An aspartate in a loop of the target, a DUF2171 domain-containing protein from Deinococcus, sat among aromatic, aliphatic and positively charged side chains of the starting nanobody. Beside this acidic loop, the site continued across strands bearing proline, isoleucine and histidine. All structures and binding effects described here were predicted by computer, and none was measured in a laboratory.

Target sequence: MELDNDLVSGLPIICADDFIHGHAESVESEYLVTTPMEDGQRHFIPLNVVDHVDDGVYLNITSDELQQLL

Starting nanobody: QVQLVETGGGLVQAGGSLRLSCVASGGFSNTYYIGWFRQAPGKERDFVAGIKISDGSTYYQDSVKGRFTISRDNAKNTVYLQMNSLKPEDTAVYYCKALVLVGPGPQRVTTVWGRGTLVTVSS

Folding the sequences together gives this model.
Amino acid sequence: MELDNDLVSGLPIICADDFIHGHAESVESEYLVTTPMEDGQRHFIPLNVVDHVDDGVYLNITSDELQQLL
Amino acid sequence: QVQLVETGGGLVQAGGSLRLSCVASGGFSNTYYIGWFRQAPGKERDFVAGIKISDGSTYYQDSVKGRFTISRDNAKNTVYLQMNSLKPEDTAVYYCKALVLVGPGPQRVTTVWGRGTLVTVSS
Repeated sequence: MELDNDLVSGLPIICADDFIHGHAESVESEYLVTTPMEDGQRHFIPLNVVDHVDDGVYLNITSDELQQLL
Repeated sequence: QVQLVETGGGLVQAGGSLRLSCVASGGFSNTYYIGWFRQAPGKERDFVAGIKISDGSTYYQDSVKGRFTISRDNAKNTVYLQMNSLKPEDTAVYYCKALVLVGPGPQRVTTVWGRGTLVTVSS
């Protein structure tokens, strides 16, 4: 999947179970980088779990599965 | 429950303009994003433009940047898509879509679609 920073910046990150996991800020290497989360940390999400991008960055894994990955 | 109604579709010559409207019944109070998708015959439904309700941030498919403008009028619970410099390739059924926040606690969304409005651009 080919993504760039302008395409994803500011979009909600939506898990397969419809939970929002913050907002996308950039793509760095093979990771989608979030804006700072409630804990003040940025999260790095592997691009291979991104299903598609349109009005959000949709992941093919659930919120719980994502937490196991991070 | 939010319902979306699109208006403003029609037949227009290439180079012309149309303005689509999407009225959200019940208002925007729990709406996270609202935007436009389009589906040409034999194609999948594609994103066109969207707006984040809380801060007004806008997002556009590359093929429409500079030609289309999404905006909102909170008093009328309406999102607009101004389409300028229309091309035959813009011919499609245009759908309004809302991402609606559900429940307290960790934010979840659900999807609401409008019925669509046909835009035909003749050469």

Residues are numbered sequentially along each chain, without an antibody numbering scheme. The aspartate was target D55, which formed a salt bridge with binder K97 and packed against binder L99 and the framework residues F37 and F47. The binder's CDR1 lay over target P12, CDR2 reached target L11, and part of CDR3 ran alongside target D18, F19 and I20, making backbone hydrogen bonds. Each trial replaced binder residues in the running best, initially the starting design, and was judged against it.

Trial 1 made the replacement Y33L in CDR1, where the tyrosine had packed on target P12 and hydrogen-bonded to the backbone of target G10. The change was predicted to improve binding, and the variant became the running best. The leucine only grazed target P12 and D55, so its own contacts did not explain the gain. A smaller side chain may have let its neighbours settle better, since binder Y59 now hydrogen-bonded to the G10 backbone.

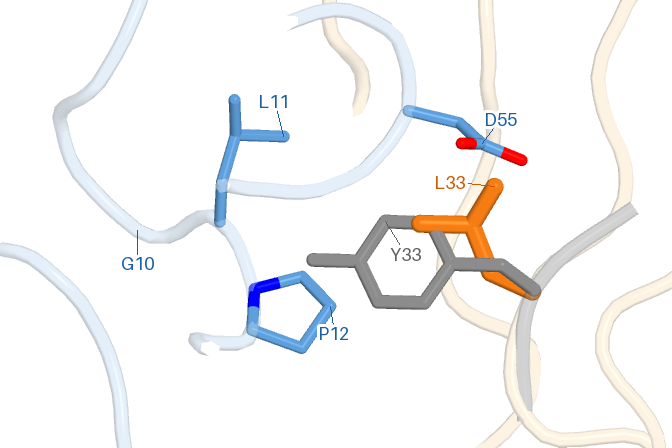
Y33L is shown with target G10, L11, P12 and D55, with the old side chain in gray, the new one in orange and target residues in blue. Dashes in these pictures mark polar contacts in a single prediction; some don't hold up in repeat predictions, and the text doesn't count them.

Trial 2 combined Y59F in CDR2 with K97H in CDR3. Y59 had packed on target G10 and L11 besides making its hydrogen bond, while K97 had paired with target D55 and hydrogen-bonded to target Y58. The variant scored far below the running best, and no reliable binding pose emerged. Phenylalanine lacks the tyrosine hydroxyl, and histidine is shorter than lysine and mostly uncharged at neutral pH. Either loss could have been responsible.

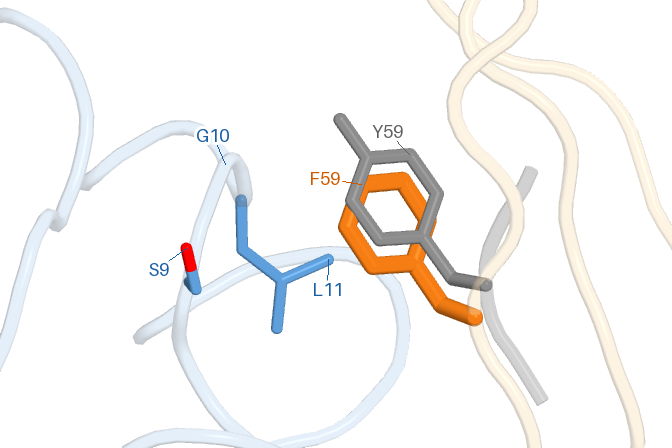
Y59F is shown near target S9, G10 and L11.

In trial 3, L33D replaced the leucine lying lightly against target P12 and D55, and Y59L replaced the tyrosine at target G10 and L11. The pair was expected to reduce affinity and was not kept. L59 still packed on L11 but made no hydrogen bond to G10, and D33 brought a negative charge close to D55. Repulsion between the aspartates was a plausible cause, although it could not be separated from the loss of the tyrosine.

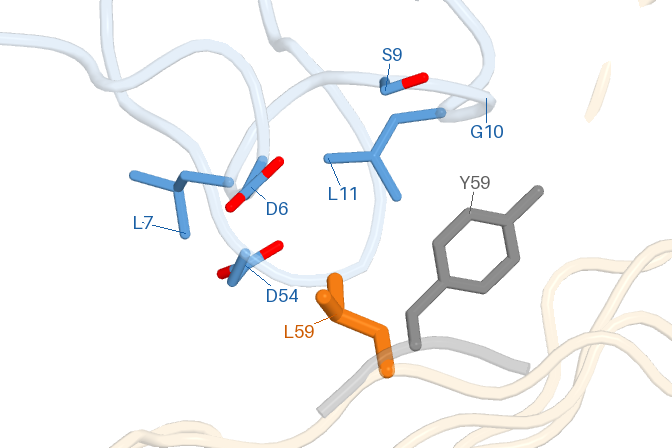
Y59L is shown with target D6, L7, S9, G10, L11 and D54.

Trial 4 introduced T31V and L33K, both in CDR1. T31 had made no lasting contact with the target, and L33 only its light ones with P12 and D55. The modelled interface deteriorated. V31 stayed out of contact, while K33 packed on target P12 and hydrogen-bonded to the backbone of D55 without forming a salt bridge. Binder Y32, meanwhile, lost its packing on target H23. The new contacts may have come at the price of disturbing the loop.

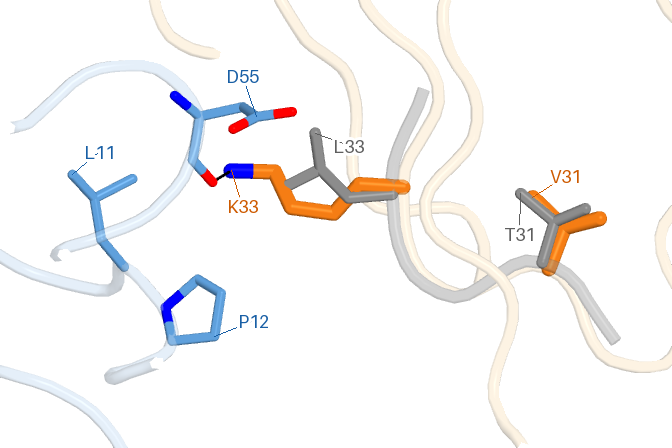
L33K and T31V are shown with target L11, P12 and D55.

Trial 5 paired K52T in CDR2 with R108L in CDR3. K52 had hydrogen-bonded to target H23, and R108 had packed on target D18 and F19. Predicted binding was essentially unchanged, and the running best stayed in place. T52 had no persistent contact, but L108 packed much as the arginine had. Binder Y32 gained a hydrogen bond to the target G10 backbone, and binder Q107 gained packing on target I20. Neither positive charge appeared essential, though losses and gains may have cancelled.

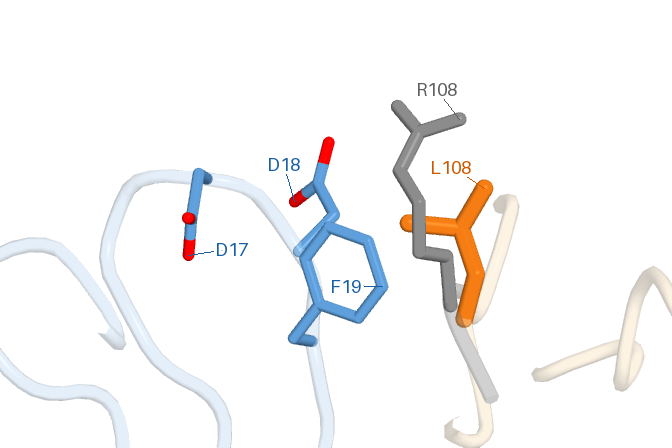
R108L is shown beside target D17, D18 and F19.

Trial 6 tested L99F and R108P in CDR3, where L99 had rested on target D55 and R108 on target D18 and F19. These replacements were predicted to impair binding. P108 kept the arginine's partners, but F99 packed on target P12 instead of D55, and the pose shifted. Binder L33 gained packing on target P12 and H23, and binder F37 on target L11. However, both framework phenylalanines left target D54, and binder Y32 left P12. The bulky ring or the proline's constrained backbone may have pushed the nanobody into a poorer position.

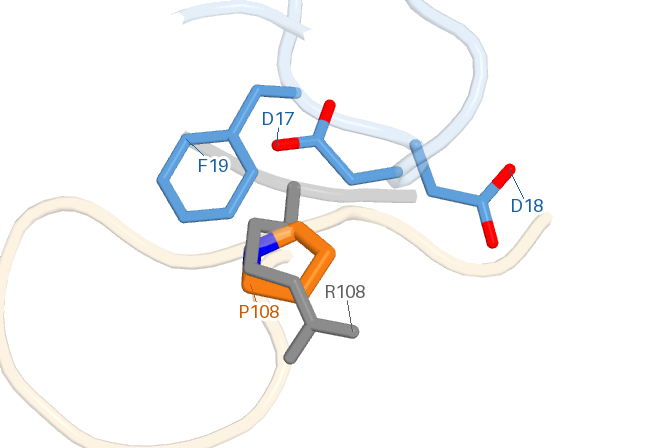
R108P is shown with target D17, D18 and F19.

Trial 7 brought together Y32F in CDR1 and R108G. Y32 had packed on target P12, I20 and H23 and hydrogen-bonded to H23, while R108 had lain against target D18 and F19. Expected affinity fell sharply, and the variant could not be placed on the target with confidence. The missing hydroxyl may have mattered. So may the glycine, which offers no side chain for packing and could loosen a segment whose flanking residues bonded to the target backbone.

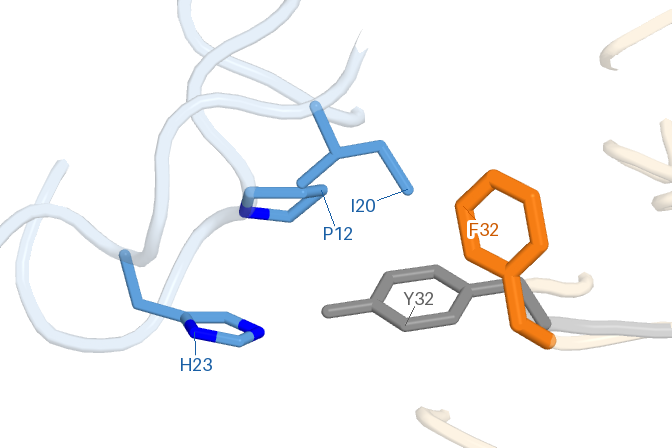
Y32F, with the variant laid onto the earlier design's pose, is shown with target P12, I20 and H23.

Trial 8 made Y32R and Y59R, replacing the tyrosine over target P12, I20 and H23 and the one against target G10 and L11. This variant scored far below the running best and had no dependable pose. Arginine can donate hydrogen bonds, but its flexible, charged side chain was probably a poor substitute for a ring on these largely nonpolar surfaces. The share of each position remained unknown.

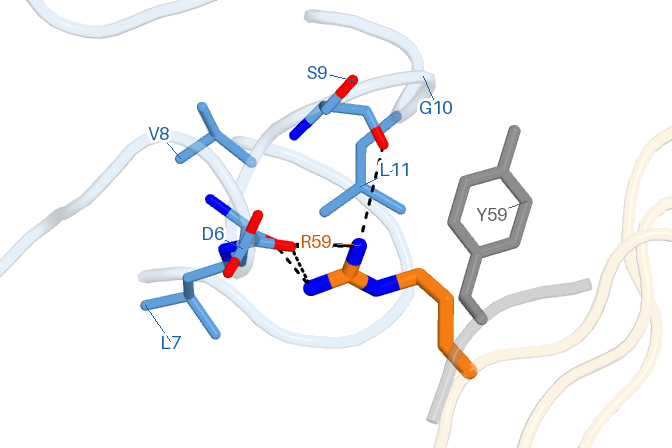
Y59R is shown near target D6, L7, V8, S9, G10 and L11.

Trial 9 made R108K alone, at the position that packed on target D18 and F19. It scored about level with the running best and was not carried forward. The lysine kept the same partners, and binder Q107 again picked up packing on target I20. Together with the earlier leucine, this suggested that position 108 served mainly as a packing surface, with no particular need for arginine's guanidinium group.

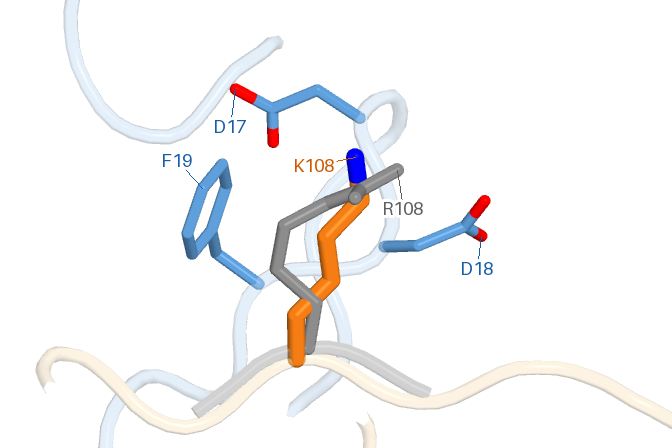
R108K is shown against target D17, D18 and F19.

Trial 10 was the single replacement L99N, of the leucine that packed on target D55. It was predicted to impair binding severely, and no trustworthy pose was found. Asparagine is close to leucine in size, so polarity was the likelier problem. Although its partner was charged, L99 may have provided a nonpolar seat for the acidic loop or supported the shape of CDR3. An amide would be costly to bury there without suitable hydrogen bonds.

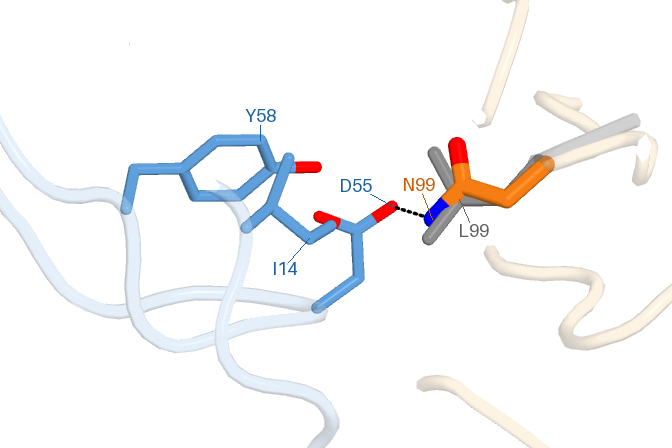
L99N is shown with target I14, D55 and Y58.

Trial 11 combined K97R with R108M. K97 had packed on and paired with target D55 while bonding to target Y58, and R108 had contacted target D18 and F19. The modelled interface deteriorated. R97 formed salt bridges with both D54 and D55 and kept the bond to Y58, but it lost the packing on D55. M108 retained the old partners, and binder Q107 gained packing on target I20. Since position 108 had tolerated leucine and lysine, the fit of R97 was the likelier cause, despite its added salt bridge.

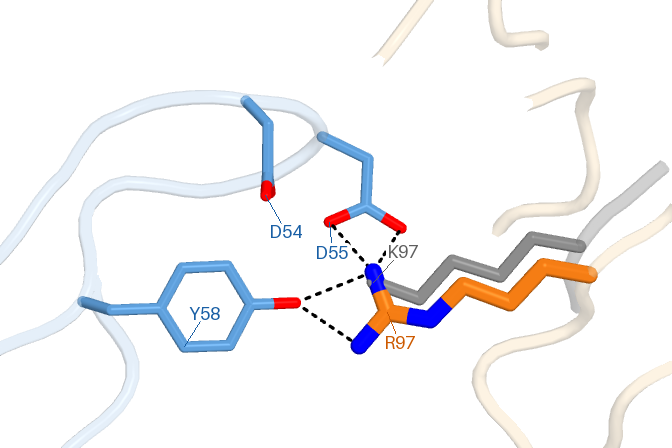
K97R is shown with target D54, D55 and Y58.

Trial 12 returned to Y59F, this time with K97W. The tyrosine had contacted target G10 and L11, and the lysine target D55 and Y58. A large reduction in affinity was expected, and the pose was too uncertain to read contacts from. Tryptophan is bulky and cannot form a salt bridge, which fitted a need for lysine at 97. With the Y59 hydroxyl also removed, however, the two effects again could not be told apart.

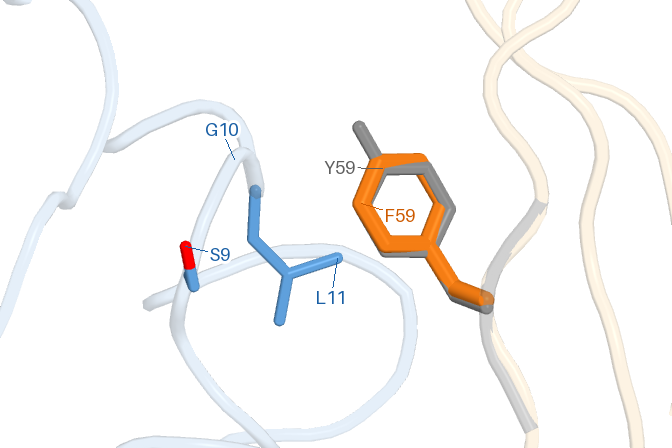
Y59F is shown near target S9, G10 and L11, with the variant laid onto the earlier design's pose.

Trial 13 introduced K52I and P106Y. K52 had hydrogen-bonded to target H23, and P106, in CDR3, had packed on target F19. The variant scored above the running best and took its place, so both replacements were carried forward. I52 only brushed target G10, and Y106 only brushed target I20. Such faint contacts did not account for the improvement, and neither replacement could be credited alone.

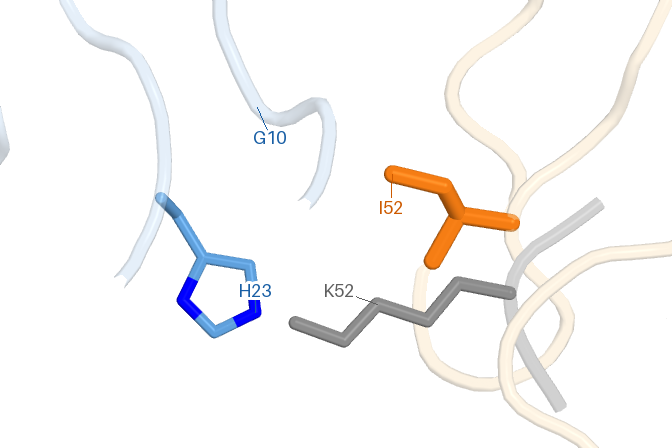
K52I is shown with target G10 and H23.

Trial 14 made L101Y and Q107V in CDR3. L101 had been in marginal contact with target I20, and Q107 had formed a backbone-to-backbone hydrogen bond with the same residue. The pair was predicted to impair binding and was set aside. Y101 remained marginal, while V107 kept the backbone bond and added packing on target F19. Elsewhere, binder Y32 lost its packing on target H23, and binder Y59 lost a hydrogen bond it had by then made to the target S9 backbone. Those losses may have outweighed the local gain.

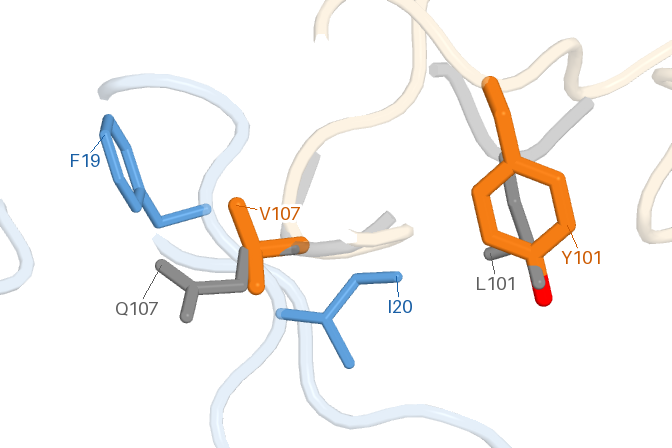
Q107V and L101Y are shown with target F19 and I20.

Trial 15 paired Q107V with V102P, also in CDR3. V102 had no regular contact with the target, whereas Q107 made the backbone bond to target I20. The modelled interface deteriorated greatly. P102 was likewise out of contact, and V107 again kept the bond and packed on target F19, so the contacts offered no explanation. A branched valine and a rigid proline may together have strained the loop.

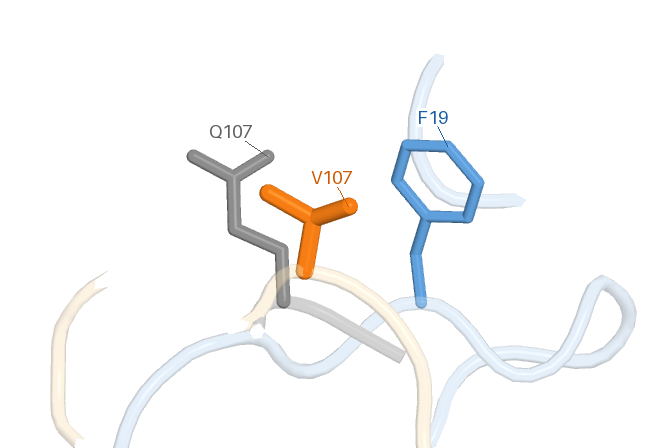
Q107V is shown next to target F19.

Trial 16 combined L101Y and V102P, replacing the leucine that skimmed target I20 and the neighbouring valine that made no sustained contact. The pair was expected to enhance affinity, and the variant became the running best. Y101 now packed on target P12, I20 and H23 and hydrogen-bonded to H23, a bond that binder Y32 gave up. Binder Y106 gained packing on target H21 and M37. P102 still lay clear of the target, but may have shaped the loop so that both CDR3 tyrosines could engage. Each replacement had fared poorly alongside Q107V, which cast suspicion on that valine, although none of the three was tested alone.

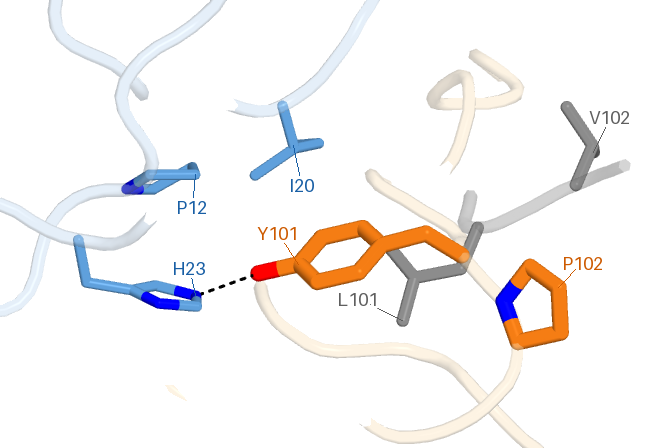
L101Y and V102P are shown with target P12, I20 and H23.

This variant was the best overall. It carried Y33L, K52I, L101Y, V102P and P106Y, scored far above the starting design, and had a confidently predicted interface.

Final nanobody: QVQLVETGGGLVQAGGSLRLSCVASGGFSNTYLIGWFRQAPGKERDFVAGIIISDGSTYYQDSVKGRFTISRDNAKNTVYLQMNSLKPEDTAVYYCKALVYPGPGYQRVTTVWGRGTLVTVSS

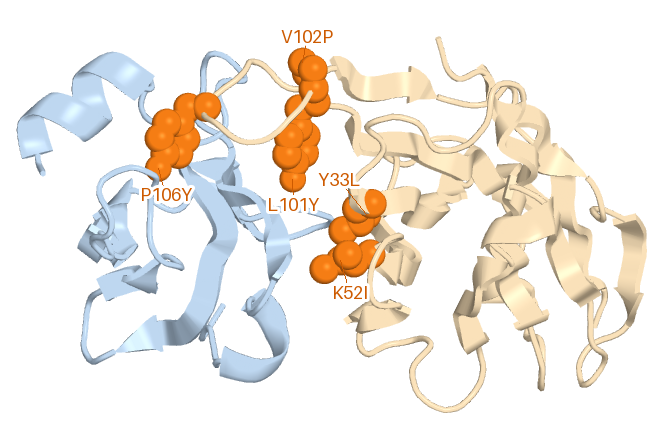
The whole final complex is shown with the target in pale blue, the binder in pale orange and the side chains that differ from the start as orange spheres.

At the target's D54 and D55, the predictions favored a binder with lysine at 97, pairing with D55 and bonding to Y58, surrounded by the nonpolar L33, F37, F47 and L99. Over target P12, I20 and H23 they favored tyrosines at binder positions 32 and 101, with proline following at 102. The best design also set binder Y59 against target S9 and L11, I52 against G10, and Y106 against H21 and M37. Its CDR3 backbone bonded to target E38 through G105, to I20 through Q107 and to D18 through V109, which also packed on target I14. Binder position 108, over target F19, accepted arginine, lysine or leucine.

The clearest replacement to avoid was the polar asparagine at binder position 99. On the weaker evidence of paired replacements, the predictions also disfavored a charge at 33, substitutes for K97, Y32 or Y59, phenylalanine at 99, valine at 107, and glycine or proline at 108. Overall they favored nonpolar and aromatic packing around a well-placed lysine, and an added salt bridge or hydrogen bond did not by itself ensure better predicted binding.